# Recognition of a DUF4833 domain-containing protein by a helical minibinder

The target was a DUF4833 domain-containing protein from Bacteroidota, with this sequence, possibly a single domain of it: MNKILLRFLLIFCLFTATAYKAHASIPVTCDTLSTDTVPPAYKTQDGKVYPPVPDNPNRLFYLQRSKNINAVCYDVNINPETGLADEKSPINIYWLRFAEANGEKEELTYIQRKFAYGINSKSLGNGSFDIRLVSYDKIPFKLMQGTDGKYHIFAIVSKKRILLKSIFIKTDGGSMWSPNVIFVEMKGTDPETGKEVTERFKP

The starting design was an 83-residue minibinder: SKEDMAKFLRLLAAPPKDPALEPEFKKQRKKAAASGDADEVDEVGDLVLSQDGSKSERRKNIRKLRKIFEKYGVTDVDVDIFM

Predicted structure:
């Protein structure tokens, strides 16, 4: 391996973050460079960096909270006999644990599933589902196949249509029972235009 | 009261499966915070719901949780279910 080239790549990654304003994430921790010019708005100011969450063919979205670099992943659970989401358990939910290393998969506890990260689903009888997060049931989600044959989560947030990809919950104080939520940020794409959508709101 | 805290801890260990009974859990949690110890109700929630630490830190949290359960006489619950 060329050690000079490797050092160039590491230095280049660090310096490109100083040149960008609100651009796509670069593998550089830039929380200390400028709060106004730092890419992604939900990087914490406690010095933690949120690693990229890998995609997969069944990934619907992932969820992260402030002060917790781990991610909760929501994957469609395809019944191989029907090709549709499973009627009883349409979404697999699990941790990717970055705090321990490398994004290892880990099961949710029953209490975490029931009160924090789980979902309630209602089958609509056509392979689609009404979905609600257990921790915030005011936003209805719809789990349905698109024209590409893949399942997506469809939501309307602040009157904007989103094919959901991620949720970030910024808190400051409170407890897990009654967190002081500063904002919830939902990211995804507009289903008609394919353009990126970011909606931030206070619940 | 100690009784209100113990009822809350038992519901946490075996929450009702019927969604219509979920308001009863919230009511008992608030009652335990009001008449018992609000800080311990919050700490219990953080111990069982938030897991951003290492396995060693999570084991320490389980030991803290066991002490809280014992404090309120809830000794028939295996707190390792929260690990």
């Amino acid at each position: 391996m060329n050690k000079i080239l490797l050092r160039f790549l590491l230095i280049f990654c660090l310096f490109t973050a100083t040149a960008y304003k609100a651009h796509a994430s670069i593998p550089v921790t830039c929380d200390t460079l400028s709060t106004d010019t730092v890419p992604p708005a939900y990087k914490t100011q406690d010095g933690k960096v949120y690693p990229p969450v890998p995609d997969n063919p069944n990934r619907l979205f992932y969820l992260q909270r402030s002060k917790n670099i781990n991610a909760v992943c929501y994957d469609v659970n395809i019944n191989p006999e029907t090709g549709l989401a499973d009627e009883k358990s349409p979404i697999n939910i699990y941790w990717l644990r970055f705090a321990e290393a490398n994004g290892e998969k880990e099961e949710l506890t029953y209490i975490q599933r029931k009160f924090a990260y789980g979902i309630n689903s209602k089958s609509l009888g056509n392979g689609s589902f009404d979905i609600r997060l257990v921790s915030y049931d005011k936003i209805p989600f719809k789990l349905m196949q698109g024209t590409d044959g893949k399942y997506h989560i469809f939501a309307i947030v602040s009157k904007k249509r989103i094919l959901l990809k991620s949720i970030f919950i910024k808190t400051d104080g409170g407890s897990m029972w009654s967190p002081n939520v500063i904002f919830v940020e939902m990211k995804g794409t507009d289903p008609e235009t394919g353009k990126e959508v970011t909606e931030r709101f206070k619940p | 009261s100690k009784e209100d805290m113990a009822k809350f801890l038992r519901l946490l260990a075996a929450p009702p499966k019927d969604p219509a009974l979920e308001p009863e859990f919230k009511k008992q949690r608030k009652k335990a915070a009001a008449s018992g110890d609000a800080d311990e109700v919050d700490e219990v929630g953080d111990l069982v719901l938030s897991q951003d630490g290492s396995k060693s830190e999570r084991r320490k949290n389980i030991r803290k949780l066991r002490k809280i359960f014992e404090k309120y006489g809830v000794t028939d619950v295996d707190v390792d279910i929260f690990m």

All structures and binding changes described here were computed, not measured.

The binder's first three helices gathered around a hydrophobic patch formed by the target's helical residues I111 and F115 and loop residues M176 and W177. Binder residues F8, L12, F25, R29 and L49 lay against target W177, while binder D42 and D46 hydrogen-bonded to the same loop. Binder E22 formed a salt bridge with target K114. Farther along the chain, binder residues Q51 to R58 faced a polar region that included target R97, E100 and E106.

Each step made one edit to the incumbent, the best design so far.

## Step 1: S54P

Against the starting design, S54P won on predicted binding and was carried forward. In the loop after the binder's third helix, serine had only grazed target E100, whereas proline rested against it. Binder K55 also reached E100, and the backbone of binder D52 gained a hydrogen bond to target N70, although binder Q51 left target Q112. Proline restricts the backbone and may have settled the loop in a useful shape.

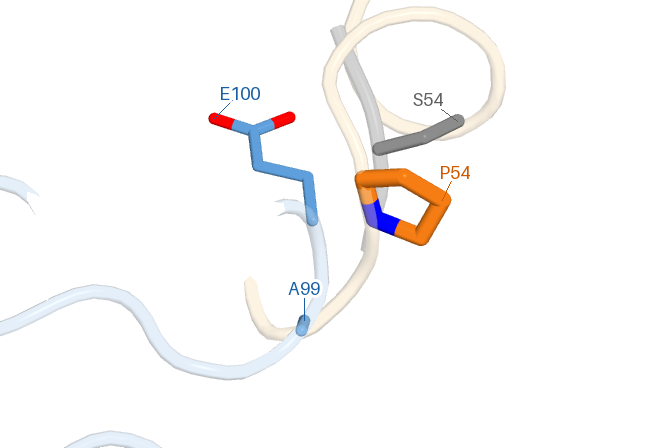
S54P beside target A99 and E100, with the old side chain in gray, the new one in orange and target residues in blue. In every panel, a dashed line is a polar contact in that particular model; the discussion ignores those that don't recur across predictions.

## Step 2: A33R

With A33R in place, the binder was predicted to underperform the incumbent, so alanine stayed. Neither residue at this second-helix position made steady contact with the target. Elsewhere, binder P15 lost its packing with target F115, and binder D42 its hydrogen bond to target S175. The effect seemed indirect, and the contacts did not reveal its cause.

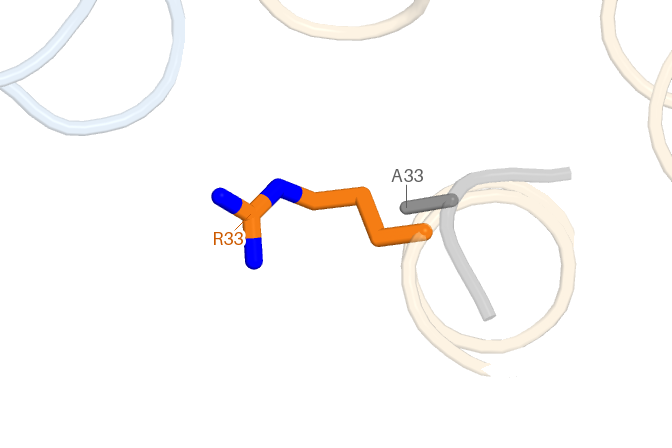
A33R, with no target residue near enough to be drawn.

## Step 3: F25D

The F25D edit hurt modelled binding severely and was discarded. From the second helix, phenylalanine had packed against target F115 and W177. Aspartate still touched F115 and formed a salt bridge with target K114, but no longer reached W177. Binder P15, P16 and D52 also lost contacts. A new charge pair was apparently a poor substitute for a large ring among aromatic neighbors.

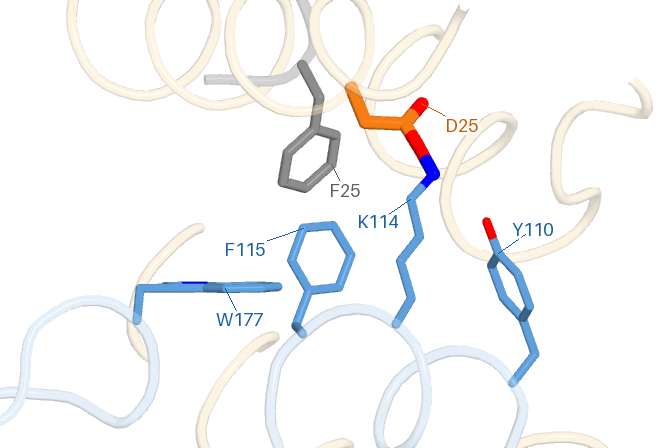
F25D with target Y110, K114, F115 and W177.

## Step 4: L49F

The model suggested that L49F hindered recognition of the target, and leucine was retained. On the third helix, leucine had contacted target I111, Q112, M176 and W177. Phenylalanine exchanged Q112 for target F115 and A116, but binder L12 parted from W177, and binder D42 and D46 lost their hydrogen bonds to the target loop. The larger ring may have crowded that loop out of position.

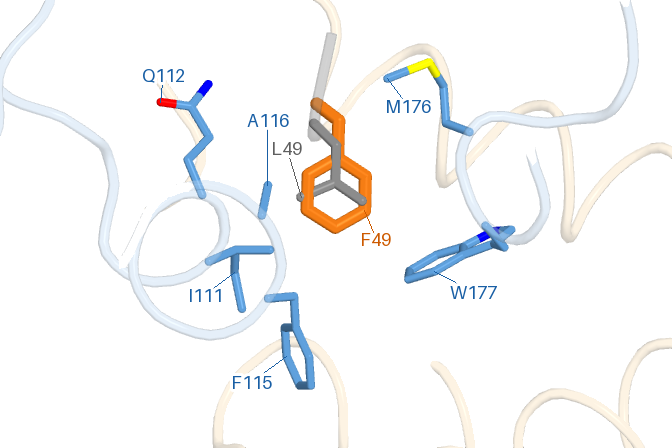
L49F among target I111, Q112, F115, A116, M176 and W177.

## Step 5: V48F

Against the incumbent, V48F lost heavily on predicted binding and was dropped. Valine, also on the third helix, had rested against target I111. The edited binder could not be placed reliably on the target, so its contacts were unknown. Too little room for a phenyl ring was one plausible explanation.

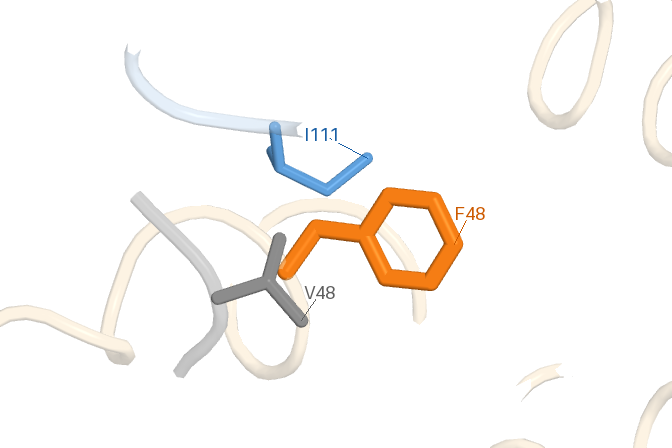
V48F beside target I111.

## Step 6: G45I

With G45I in place, the binder was expected to fall far short of the incumbent, and glycine stayed. This third-helix glycine had lain at the very edge of contact with target M176 and W177. Isoleucine left the arrangement of the complex uncertain. The absence of a side chain had probably allowed the helix and the target loop to approach closely.

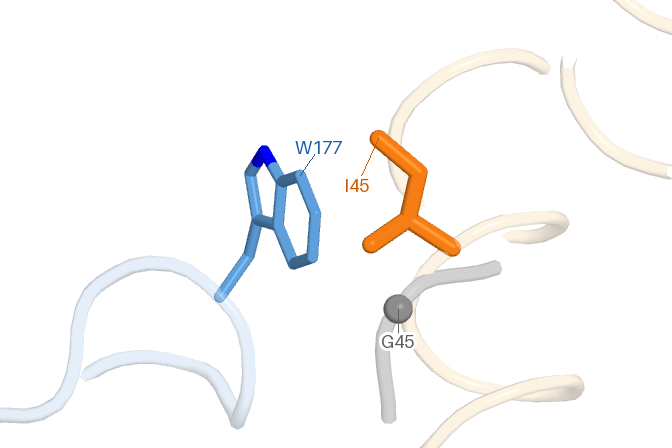
G45I beside target W177.

## Step 7: D46L

The D46L edit sharply reduced computed binding and was rejected. Aspartate had hydrogen-bonded from the third helix to the backbone of target M176, whereas leucine could only lean against that residue. Hydrogen bonds from binder D42 to target S175 and from the binder P16 backbone to target K114 also disappeared. New contacts at binder V48 and Q51 did not compensate, suggesting that the polar anchor mattered more than added nonpolar surface.

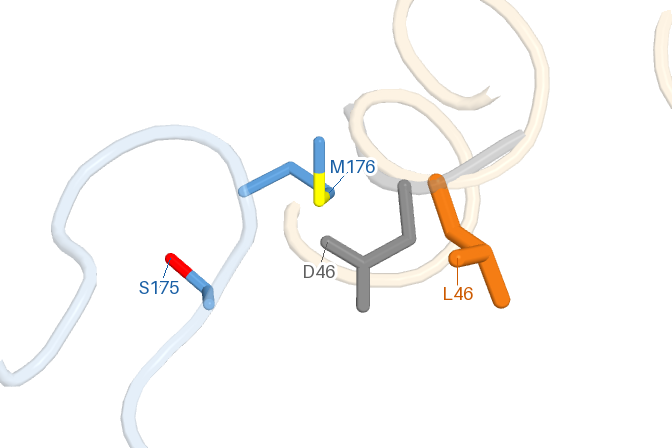
D46L with target S175 and M176.

## Step 8: P15L

The model indicated that P15L enhanced recognition, and it joined S54P in the incumbent. In the first helix, proline had touched target Y110, I111, K114 and F115, while leucine concentrated on I111 and F115. Binder P16 gave up its backbone hydrogen bond to K114 and settled against Y110, and binder V48 reached target W177. A longer, flexible hydrocarbon side chain may have fitted the patch better, despite touching fewer residues.

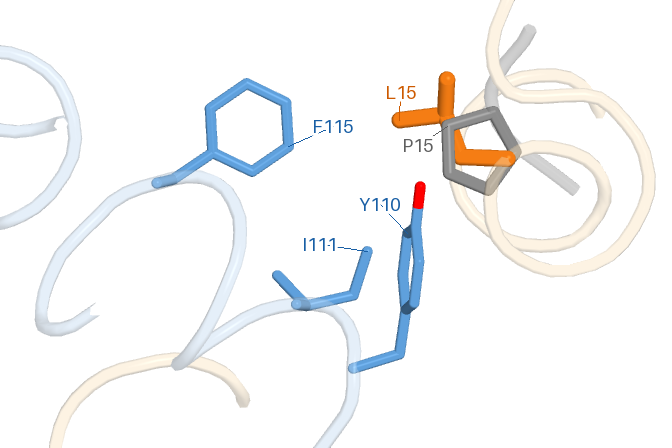
P15L with target Y110, I111 and F115, the old binder superimposed on the new pose.

## Step 9: R29K

Against the incumbent, R29K roughly tied on predicted binding and was not adopted. Both residues lay against target W177 from the second helix. Contacts between binder F8 and W177, and between binder P54 and target E100, lapsed without evident cost. Either long, positively charged side chain seemed to suit the indole ring.

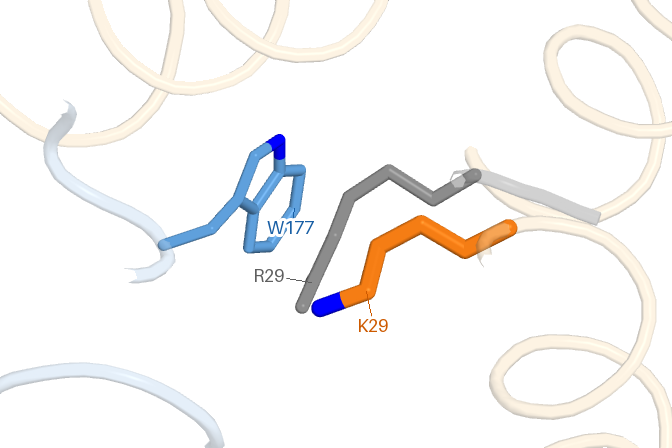
R29K beside target W177.

## Step 10: F8L

With F8L in place, the binder was predicted to match the incumbent, which remained unchanged. Phenylalanine in the first helix had touched target W177, whereas leucine made no lasting target contact. Binder D46 gained packing with target S175, and binder P54 lost it with target E100. The phenyl ring's contact therefore appeared to contribute little.

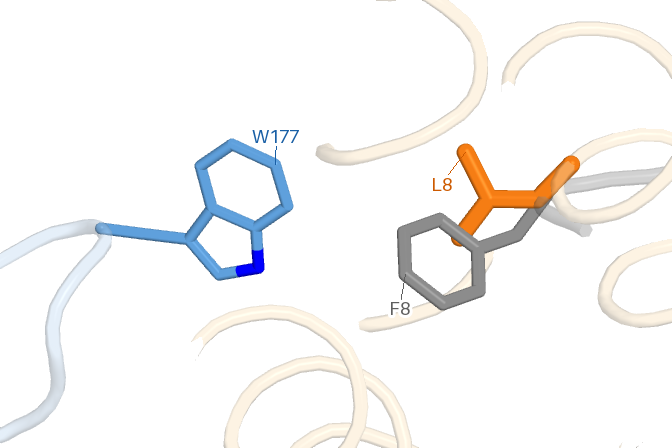
F8L with target W177.

## Step 11: F8Y

The F8Y edit helped modelled binding and was kept alongside S54P and P15L. Tyrosine replaced the packing against target W177 with a hydrogen bond to it. Binder V48 drew away from W177, and binder D46 again packed against target S175. Because that D46 contact had also accompanied the neutral leucine edit, the hydrogen bond offered by the hydroxyl was the likelier source of the gain.

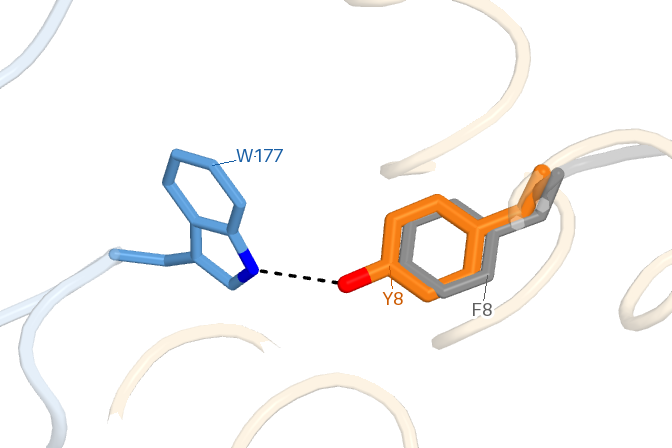
F8Y with target W177.

## Step 12: E22Q

The model suggested that E22Q impaired recognition, so glutamate stayed in the second helix. Glutamine preserved the packing against target K114 and F115 but replaced the salt bridge to K114 with a hydrogen bond. Added contacts at binder K26, L49 and D52 did not make up the difference. Since the two side chains are similar in shape, the loss pointed to the missing negative charge.

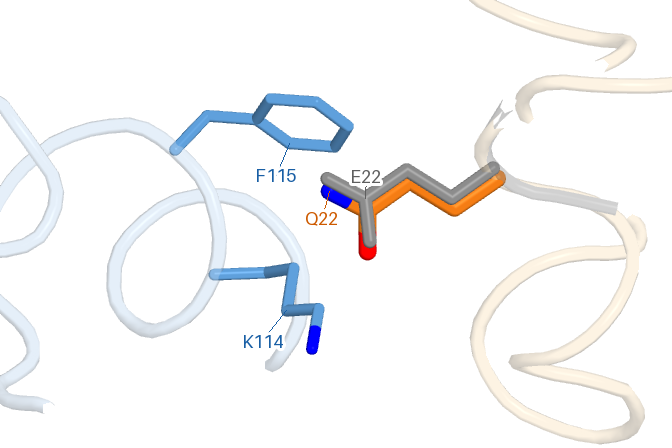
E22Q with target K114 and F115.

## Step 13: V79L

Against the incumbent, V79L came out about level on predicted binding and was left aside. Neither residue engaged the target steadily from this loop near the binder's C-terminus. A backbone hydrogen bond between binder S56 and target E100 disappeared with no apparent penalty.

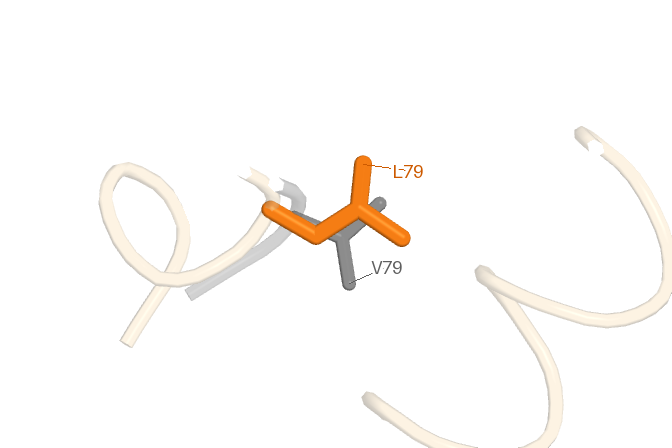
V79L, with no target residue close enough to be shown.

## Step 14: S56A

With S56A in place, the binder was expected to bind about as well as the incumbent, and serine remained. In the fourth helix, serine had made the backbone hydrogen bond to target E100, while alanine had no persistent target contact. Binder P54 also left target A99. As in the preceding step, this hydrogen bond seemed dispensable.

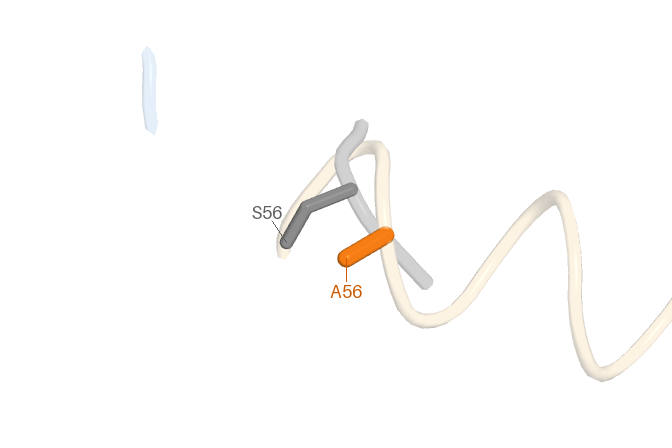
S56A, with no target residue within drawing distance.

## Step 15: E22Y

The E22Y edit hurt computed binding and was discarded. Tyrosine still lay against target K114 and F115 but could not form the salt bridge. The binder shifted on the target: its Q51 lost packing with target W95, and its Q51 and G53 lost hydrogen bonds to target R97. Bulk may have contributed, but loss of charge was the feature shared with E22Q.

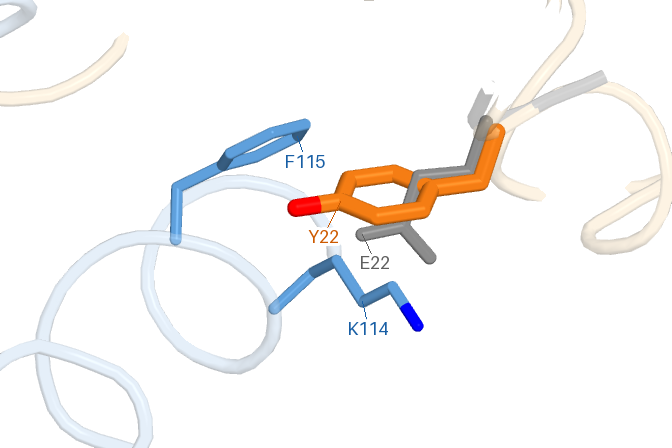
E22Y with target K114 and F115.

## The final design and what the target favors

The best design combined S54P, P15L and F8Y. It had a confidently modelled interface and was predicted to bind far better than the start.

Its sequence was: SKEDMAKYLRLLAALPKDPALEPEFKKQRKKAAASGDADEVDEVGDLVLSQDGPKSERRKNIRKLRKIFEKYGVTDVDVDIFM

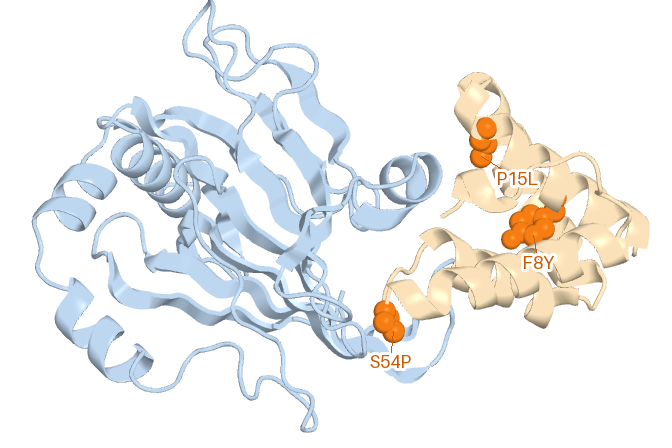
The whole final complex, with the target in pale blue, the binder in pale orange and side chains that differ from the start as orange spheres.

The predictions favored a closely fitted nonpolar surface against target I111, F115, M176 and W177. On the binder, this meant an aromatic ring at 25, leucines at 15 and 49, a compact valine at 48 and glycine at 45. Either arginine or lysine served at 29.

Around that core, they favored specific polar partners: binder Y8 for target W177, binder D46 for the target M176 backbone, and a negative charge at binder position 22 for target K114. Proline was preferred at binder position 54, beside target A99 and E100, while conservative edits at binder positions 56 and 79 mattered little.

The predictions argued against added bulk at binder positions 45, 48 and 49, aspartate at 25, uncharged replacements at 22 and 46, and arginine at 33. New contacts did not make up for disturbing the hydrophobic core or its polar anchors.